Side-chain replacements in a nanobody modelled against ribosomal silencing factor RsfS

The starting design was a 117-residue nanobody, modelled against bacterial ribosomal silencing factor RsfS with CDR2, CDR3 and part of its framework at the interface. Every structure and effect described here was computed, by comparing predicted complexes, and none was measured.

Target sequence: MHCLTTEKSHLAINSKERVQSCIDACHSRNALDVVALDISGLTTIADYFIICSGTSEIQMRAVAEAVEDVFDKEKLPCRREGTGKWLLVDGGDVIIHIFHEDTRRFYELEKLWADAKVMGD

Starting nanobody sequence: QVQLQESGGGLVQAGGSLRLSCAASGSEYSIDLMGWYRQAPGKQRELVAVIFDGAIYYADSVKGRFTISRDNAKNTVYLQMDSLRPEDTAVYYCNAGDLINLHGNYWGQGTQVTVSS

This is the structural model for those sequences.
Amino acid sequence: MHCLTTEKSHLAINSKERVQSCIDACHSRNALDVVALDISGLTTIADYFIICSGTSEIQMRAVAEAVEDVFDKEKLPCRREGTGKWLLVDGGDVIIHIFHEDTRRFYELEKLWADAKVMGD
Amino acid sequence: QVQLQESGGGLVQAGGSLRLSCAASGSEYSIDLMGWYRQAPGKQRELVAVIFDGAIYYADSVKGRFTISRDNAKNTVYLQMDSLRPEDTAVYYCNAGDLINLHGNYWGQGTQVTVSS
């Protein structure tokens, strides 16, 4: 049985599937401009960054909570960092950055990572 | 708390070169992102170059002319600036951070680069 393992109930969800669940969680709370970046070939820190925005700190916290639920349902550890206009949910292999729109515009984080995906592919 | 110390700015003629250095000290957290930004008089800050765990990115305006590098043993980032143009005149700021813990978004005091025609 173990040699013929099905993908259904006993397999760990891989990072790509978790990225999609986190994207869906962001959208479920109306996060804006959700971008996922594959950094797995570029660093050992994480496999994926997800970057999104909210229009208020209340919405940003709701987005973070929805993302944390993805990890909780999978029984995987995660932690929240940051306050105010920049939040982060660290799930180890997937890291989610949640900005207020103004703060995102200031740092331009996803713009910096666009070249990395091209170079790291 | 991280302290950033920039050096290497100055006055140079167009076509010349300068090398900026930024040494990081006092870090109680890992620093995984280091980079250079610049701000010309009357303009908004713009990204020049960034290095993250070996991956390197340049603004289009400096590609092929500027080279960023990092010496992990000295915890120092460098910006080699070649073929300098008057439009490169700006205050250059070192930036360092920890994108995983968000415990710092550290800035240096800036170093002036002036390129005369």

Residues are numbered sequentially along each chain, without an antibody numbering scheme. In CDR2, Val50 lay against target Leu112, Phe52 rested on target Thr43, Ile45 and Trp113, and Asp53 hydrogen-bonded to target Thr43 and the Thr44 backbone. In CDR3, Leu99 met target Leu109, Ile100 met target Ile45, and Leu102 covered target Gly82 and Trp86 to Leu88. The backbone of Ile100 and Asn101 hydrogen-bonded to target Arg79, Asn105 to target Tyr107, and framework Arg45 to the backbone of target Phe106. Each candidate was built from and compared with the best design so far, called the template.

1. With tryptophan in place of Tyr57 in CDR2, predicted affinity fell. The tyrosine had only grazed target Leu112, yet the variant could not be placed confidently on the target. The larger ring may have been hard to accommodate.

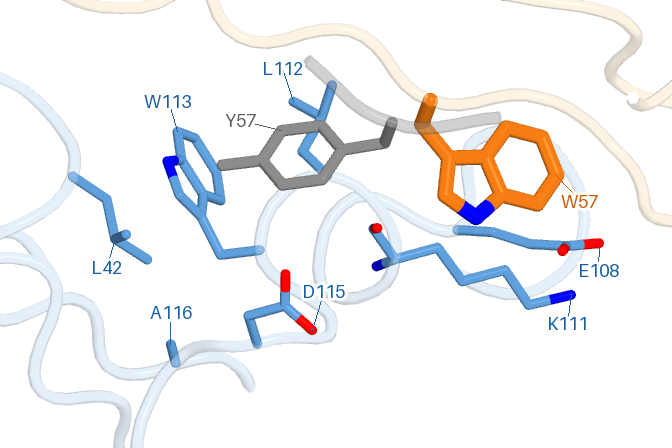
Tryptophan in place of Tyr57 near target Lys111 and Leu112, with the old side chain gray, the new one orange and target residues blue. Here and below, any dashes link polar atoms that lie close in one sampled model; the text goes by what most predictions agree on, which may be fewer bonds.

2. Glutamine in place of Asp53 in CDR2 was predicted to weaken binding. The aspartate had hydrogen-bonded to target Thr43 and the Thr44 backbone, and no reliable pose emerged without it. A neutral amide may have been a poorer partner for this loop than a carboxylate.

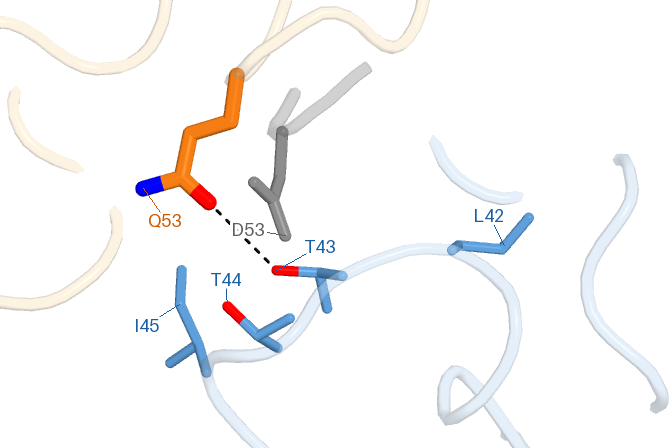
Glutamine in place of Asp53, with target Thr43 and Thr44.

3. A candidate with alanine in place of Ile56 and valine in place of Tyr57 was predicted to bind more weakly. Ile56 had made no steady contact and Tyr57 very little, so lost contacts did not explain why the pose became uncertain.

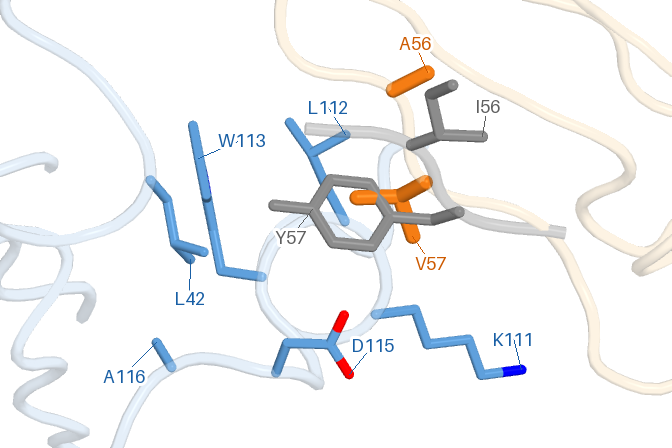
Alanine in place of Ile56 and valine in place of Tyr57, with target Lys111 and Leu112.

4. Methionine in place of Asp32 in CDR1, together with tryptophan in place of Tyr57, lowered predicted affinity. The aspartate had only brushed target Ile45. As with the tryptophan alone, the placement was unreliable, so the methionine evidently offered no rescue.

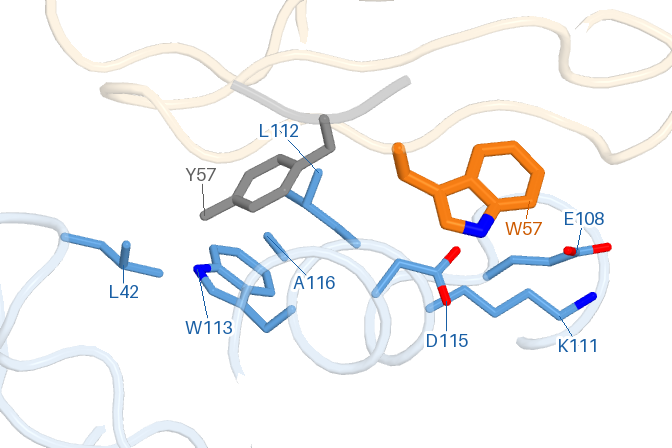
Tryptophan in place of Tyr57, with target Glu108, Lys111 and Leu112.

5. Predicted affinity fell with alanine in place of Ile100 in CDR3. The isoleucine had packed against target Ile45, and the variant had no well-defined pose. A methyl group was probably too short to reach that hydrophobic surface.

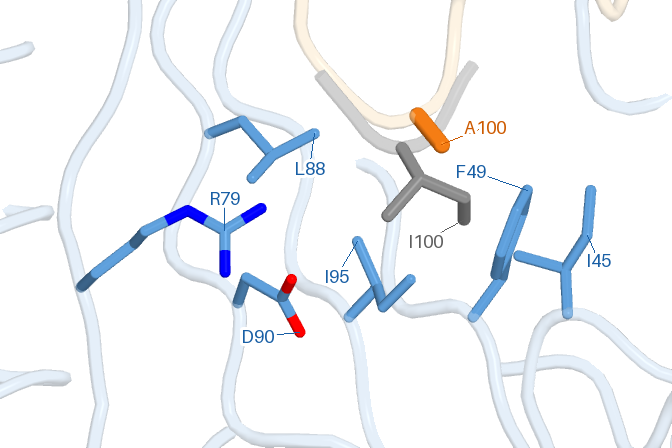
Alanine in place of Ile100, with target Ile45, Arg79 and Ile95.

6. Aspartate in place of His103 in CDR3 raised predicted affinity, and this candidate became the template. The contacts did not explain the gain: the histidine had skimmed target Glu81, and the aspartate put a like charge beside it. Framework Leu47 gained contact with target Glu108, while Asp53 lost its bond to the target Thr44 backbone and Ile100 left target Ile45.

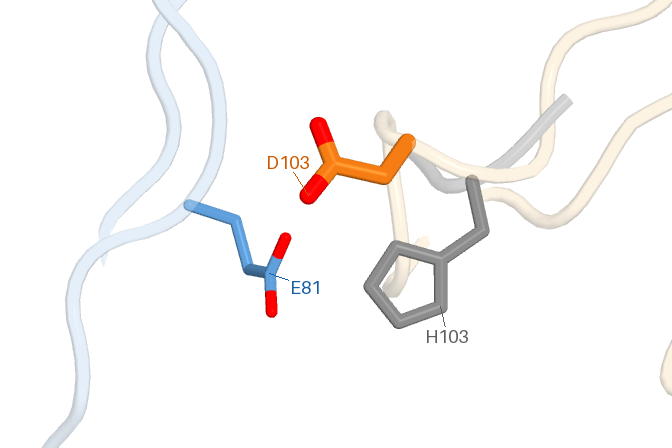
Aspartate in place of His103, beside target Glu81.

7. With glycine in place of Ala55 and alanine in place of Leu99, the nanobody was predicted to bind much more weakly and could not be positioned with confidence. Ala55 had scarcely met target Leu112, whereas Leu99 had lain among target Ile45, Phe49, Leu109 and Trp113. Emptying that hydrophobic site was the likelier cause, although glycine might also have loosened CDR2.

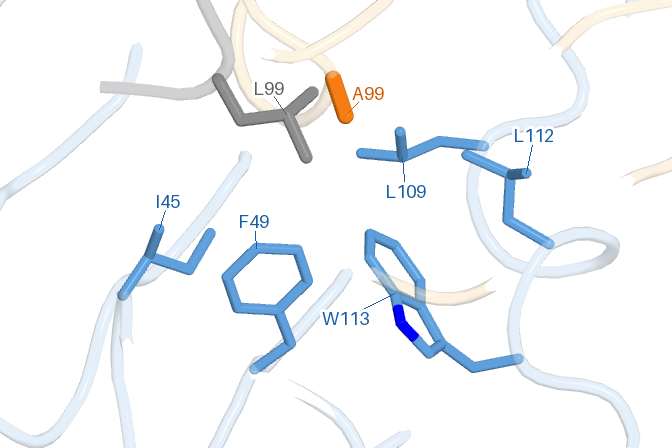
Alanine in place of Leu99, overlaid on the template's pose, with target Ile45, Phe49, Leu109 and Trp113.

8. Glutamate in place of Asp53 and arginine in place of Ala55 raised predicted affinity sharply, and both were carried forward. The glutamate kept the hydrogen bond to target Thr43. Where alanine had hardly reached the target, arginine lay along Trp113, hydrogen-bonded to the Leu112 backbone and formed a salt bridge with Asp115. Its long aliphatic stem and charged tip suited an aromatic patch bordered by an acid, though the two replacements were not tested separately.

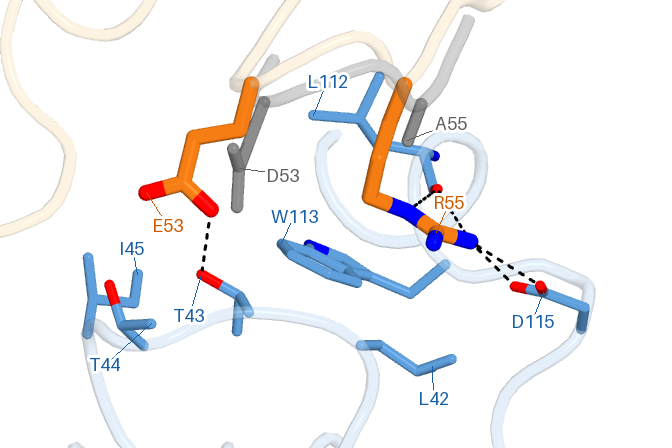
Glutamate in place of Asp53 and arginine in place of Ala55, with target Thr43, Leu112, Trp113 and Asp115.

9. Phenylalanine in place of Leu33 and glutamate in place of Leu99 produced a steep fall in predicted affinity. No dependable pose was found. Leu33, in CDR1, had only grazed target Leu112, but Leu99 had packed against target Ile45, Phe49 and Leu109, where burying a carboxylate would probably be costly.

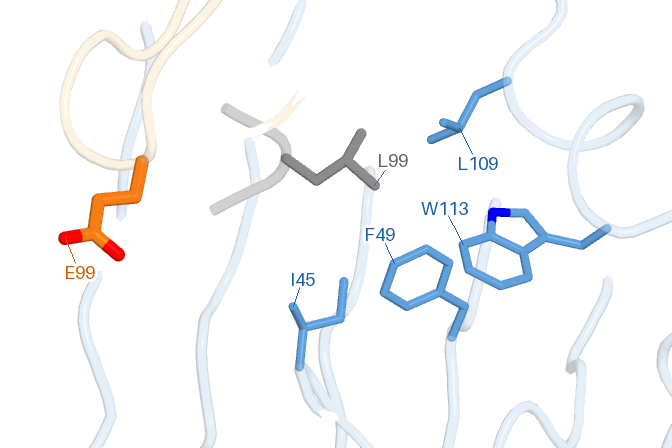
Glutamate in place of Leu99, overlaid on the template's pose, with target Ile45, Phe49 and Leu109.

10. Serine in place of Asn101 and proline in place of Leu102 left predicted affinity essentially unchanged, and the template was kept. The serine, like the asparagine, made only slight contact with target Glu81. Proline retained the leucine's packing against target Glu81, Gly82, Trp86 and Leu88 but lost Leu87. New hydrogen bonds, from Tyr57 to target Lys111 and from Asp103 to the target Gly82 backbone, brought no net benefit.

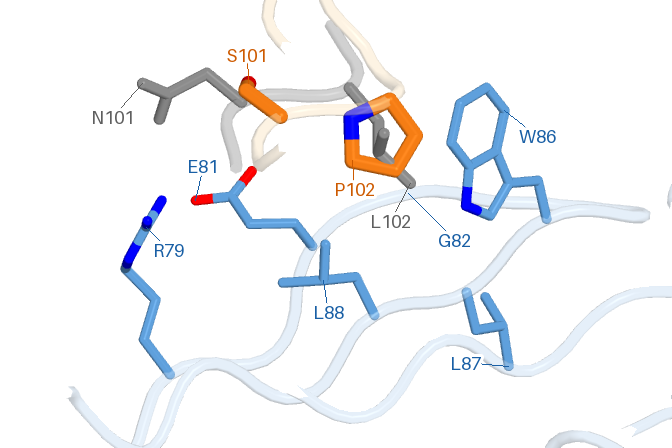
Serine in place of Asn101 and proline in place of Leu102, with target Glu81, Gly82, Trp86 and Leu88.

11. The candidate with tyrosine in place of Phe52 and arginine in place of Tyr57 was predicted to bind far more weakly. The new tyrosine kept contact with target Trp113 but lost Ile45 and Leu112. Arg57 turned a hydrogen bond with target Glu108 into a salt bridge, but brought its positive charge close to target Lys111. Repulsion and reduced packing may have outweighed the new ion pair.

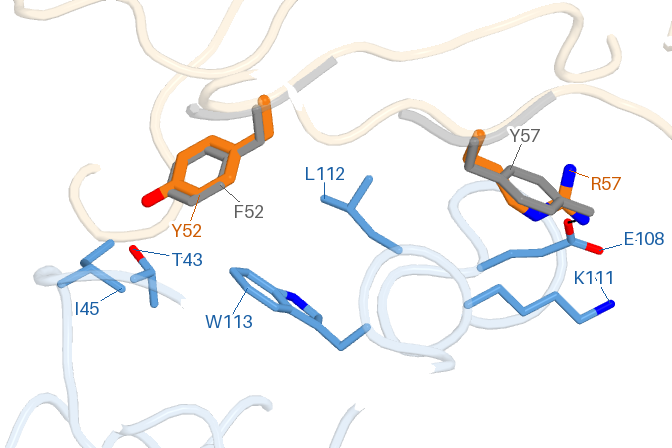
Tyrosine in place of Phe52 and arginine in place of Tyr57, with target Glu108, Lys111 and Trp113.

12. Predicted affinity dropped markedly with proline in place of Leu33 and phenylalanine in place of Ile56. Both original residues had been at the fringe of target Leu112, so their contacts did not account for the uncertain pose. Proline may have distorted the end of CDR1.

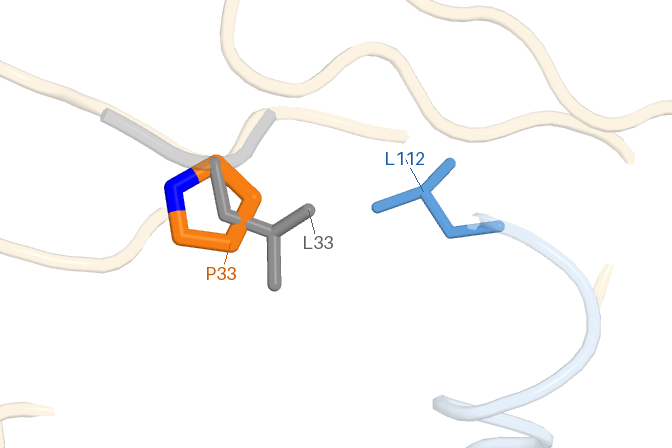
Proline in place of Leu33, overlaid on the template's pose, with target Leu112.

13. With arginine in place of Ile100 and proline in place of Leu102, predicted affinity rose, giving a new template. The isoleucine had touched target Ile95 and bonded through its backbone to target Arg79. The arginine instead packed against target Ile45 and Ile95, hydrogen-bonded to the target Ile45 and Gly92 backbones, and formed a salt bridge with target Asp90. Proline packed as in candidate 10, which had shown no gain, making arginine the likelier contributor. Asp103 also escaped the charge of target Glu81 and bonded to the target Thr83 backbone.

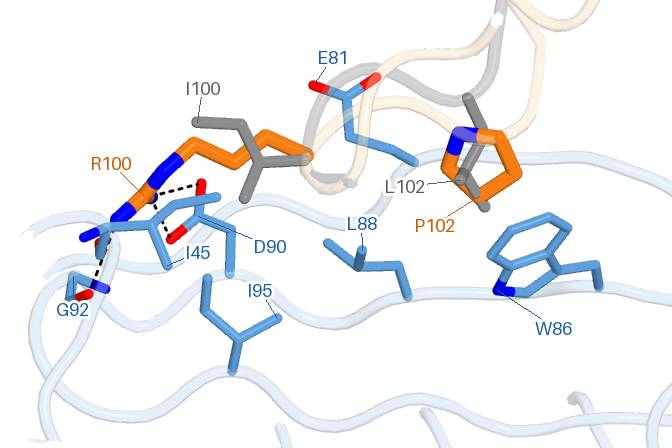
Arginine in place of Ile100 and proline in place of Leu102, with target Ile45, Trp86, Asp90 and Ile95.

14. Leucine in place of Gly97 in CDR3 was predicted to tighten binding and was adopted. The glycine had made no steady contact, whereas the leucine packed against target Trp86 and Tyr107, apparently filling vacant space beside two aromatic rings. Leu33 and Phe52 gained contact with target Leu112 as Val50 lost it, and Leu99 withdrew from target Leu109.

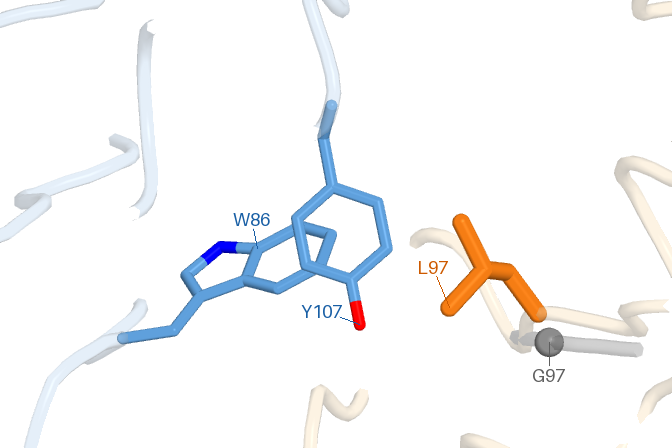
Leucine in place of Gly97, with target Trp86 and Tyr107.

15. Asparagine in place of Phe52 and arginine in place of Leu97 reduced predicted affinity. The arginine still lay against target Trp86 and Tyr107, but the asparagine exchanged packing on target Ile45, Leu112 and Trp113 for a hydrogen bond to target Thr43. That bond was probably poor compensation for the ring. Framework Tyr37 also lost contact with target Tyr107.

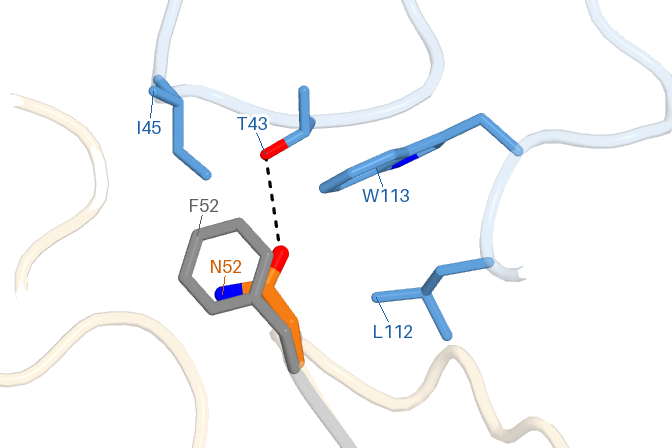
Asparagine in place of Phe52, with target Thr43, Ile45, Leu112 and Trp113.

16. Aspartate in place of Asn101 made no appreciable difference to predicted affinity and was not retained. A hydrogen bond to target Glu81 gave way to like-charge proximity, while packing against that residue persisted. New contact between Leu99 and target Trp113 may have offset any penalty.

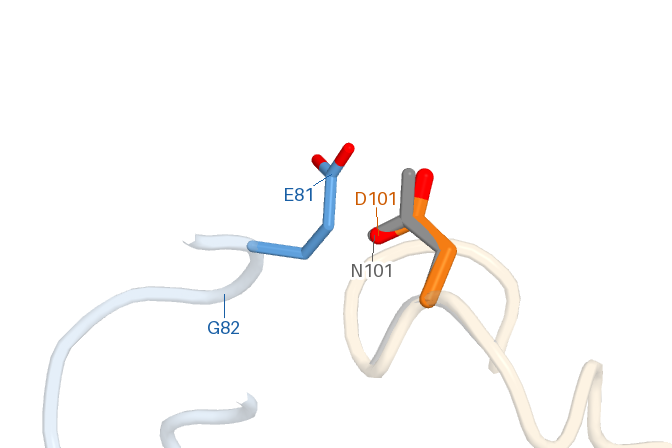
Aspartate in place of Asn101, with target Glu81 and Gly82.

17. With tyrosine in place of Phe52 and valine in place of Leu97, predicted affinity held steady, and the template stood. The tyrosine kept target Leu112 and Trp113 and traded Ile45 for Thr43. The shorter valine reached target Trp86 but not Tyr107. This tolerance of Tyr52 suggested that Arg57 had been the greater liability in candidate 11, although the backgrounds differed.

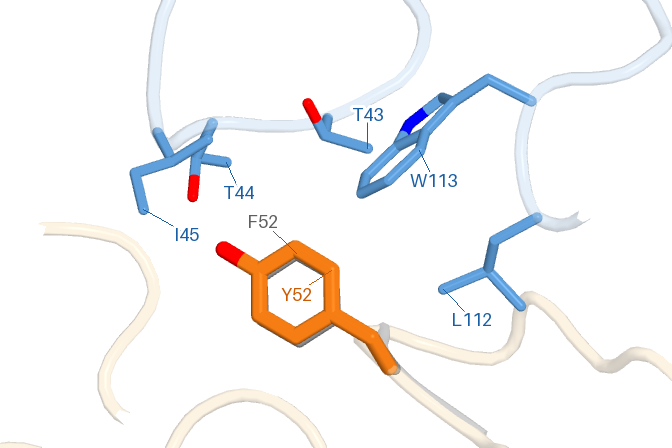
Tyrosine in place of Phe52, with target Thr43, Leu112 and Trp113.

18. Valine in place of Asp32 and asparagine in place of Leu99 were predicted to weaken binding greatly, and the pose was unresolved. Asp32 had only brushed target Ile45, while Leu99 had packed against it. Every candidate lacking Leu99 had fared very poorly, suggesting a need for hydrophobic bulk there, though each carried a second replacement.

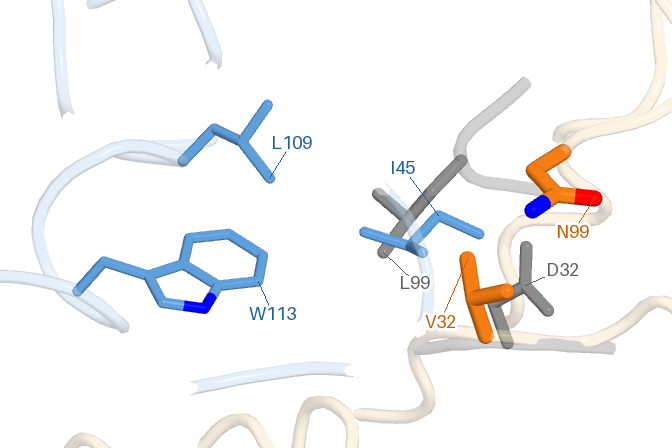
Valine in place of Asp32 and asparagine in place of Leu99, overlaid on the template's pose, with target Ile45, Leu109 and Trp113.

Candidate 14 was the best design overall. It carried Glu53, Arg55, Leu97, Arg100, Pro102 and Asp103, had a confidently modelled interface, and was predicted to bind much more tightly than the starting nanobody.

Final nanobody sequence: QVQLQESGGGLVQAGGSLRLSCAASGSEYSIDLMGWYRQAPGKQRELVAVIFEGRIYYADSVKGRFTISRDNAKNTVYLQMDSLRPEDTAVYYCNALDLRNPDGNYWGQGTQVTVSS

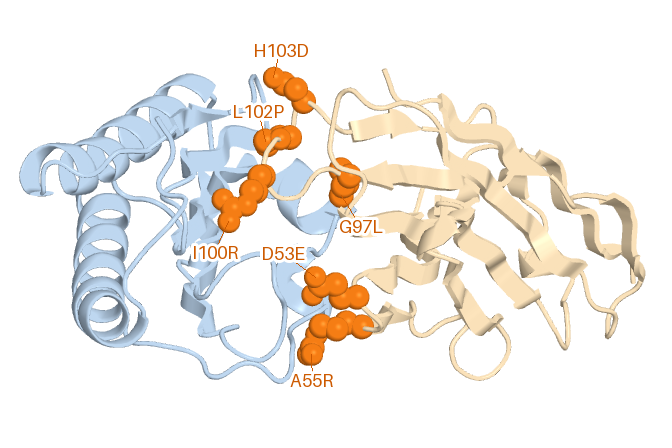
The final complex, with the target pale blue, the nanobody pale orange and side chains that differ from the start as orange spheres.

Overall, the predictions favored a hydrophobic center on this target, edged with charge pairs. At the center were an aromatic ring at nanobody position 52 against target Leu112 and Trp113, leucine at 99 against target Ile45, and an aliphatic side chain at 97 against target Trp86. Leucine or proline at 102 covered target Trp86 and Leu88, while framework Tyr37, Arg45 and Trp107 lay against target Phe106. At the edges, the favored designs had an acid at 53 for the target's Thr43 loop and arginines at 55 and 100, which combined packing and backbone hydrogen bonds with salt bridges to target Asp115 and Asp90. Aspartate at 103 was favored for unclear reasons, and position 101 was tolerant.

The predictions disfavored alanine at 100, glutamine at 53 and tryptophan at 57. On the less direct evidence of paired replacements, they also argued against small or polar residues at 99, loss of the ring at 52, a positive charge at 57 beside target Lys111, and changes to Leu33 or Ile56.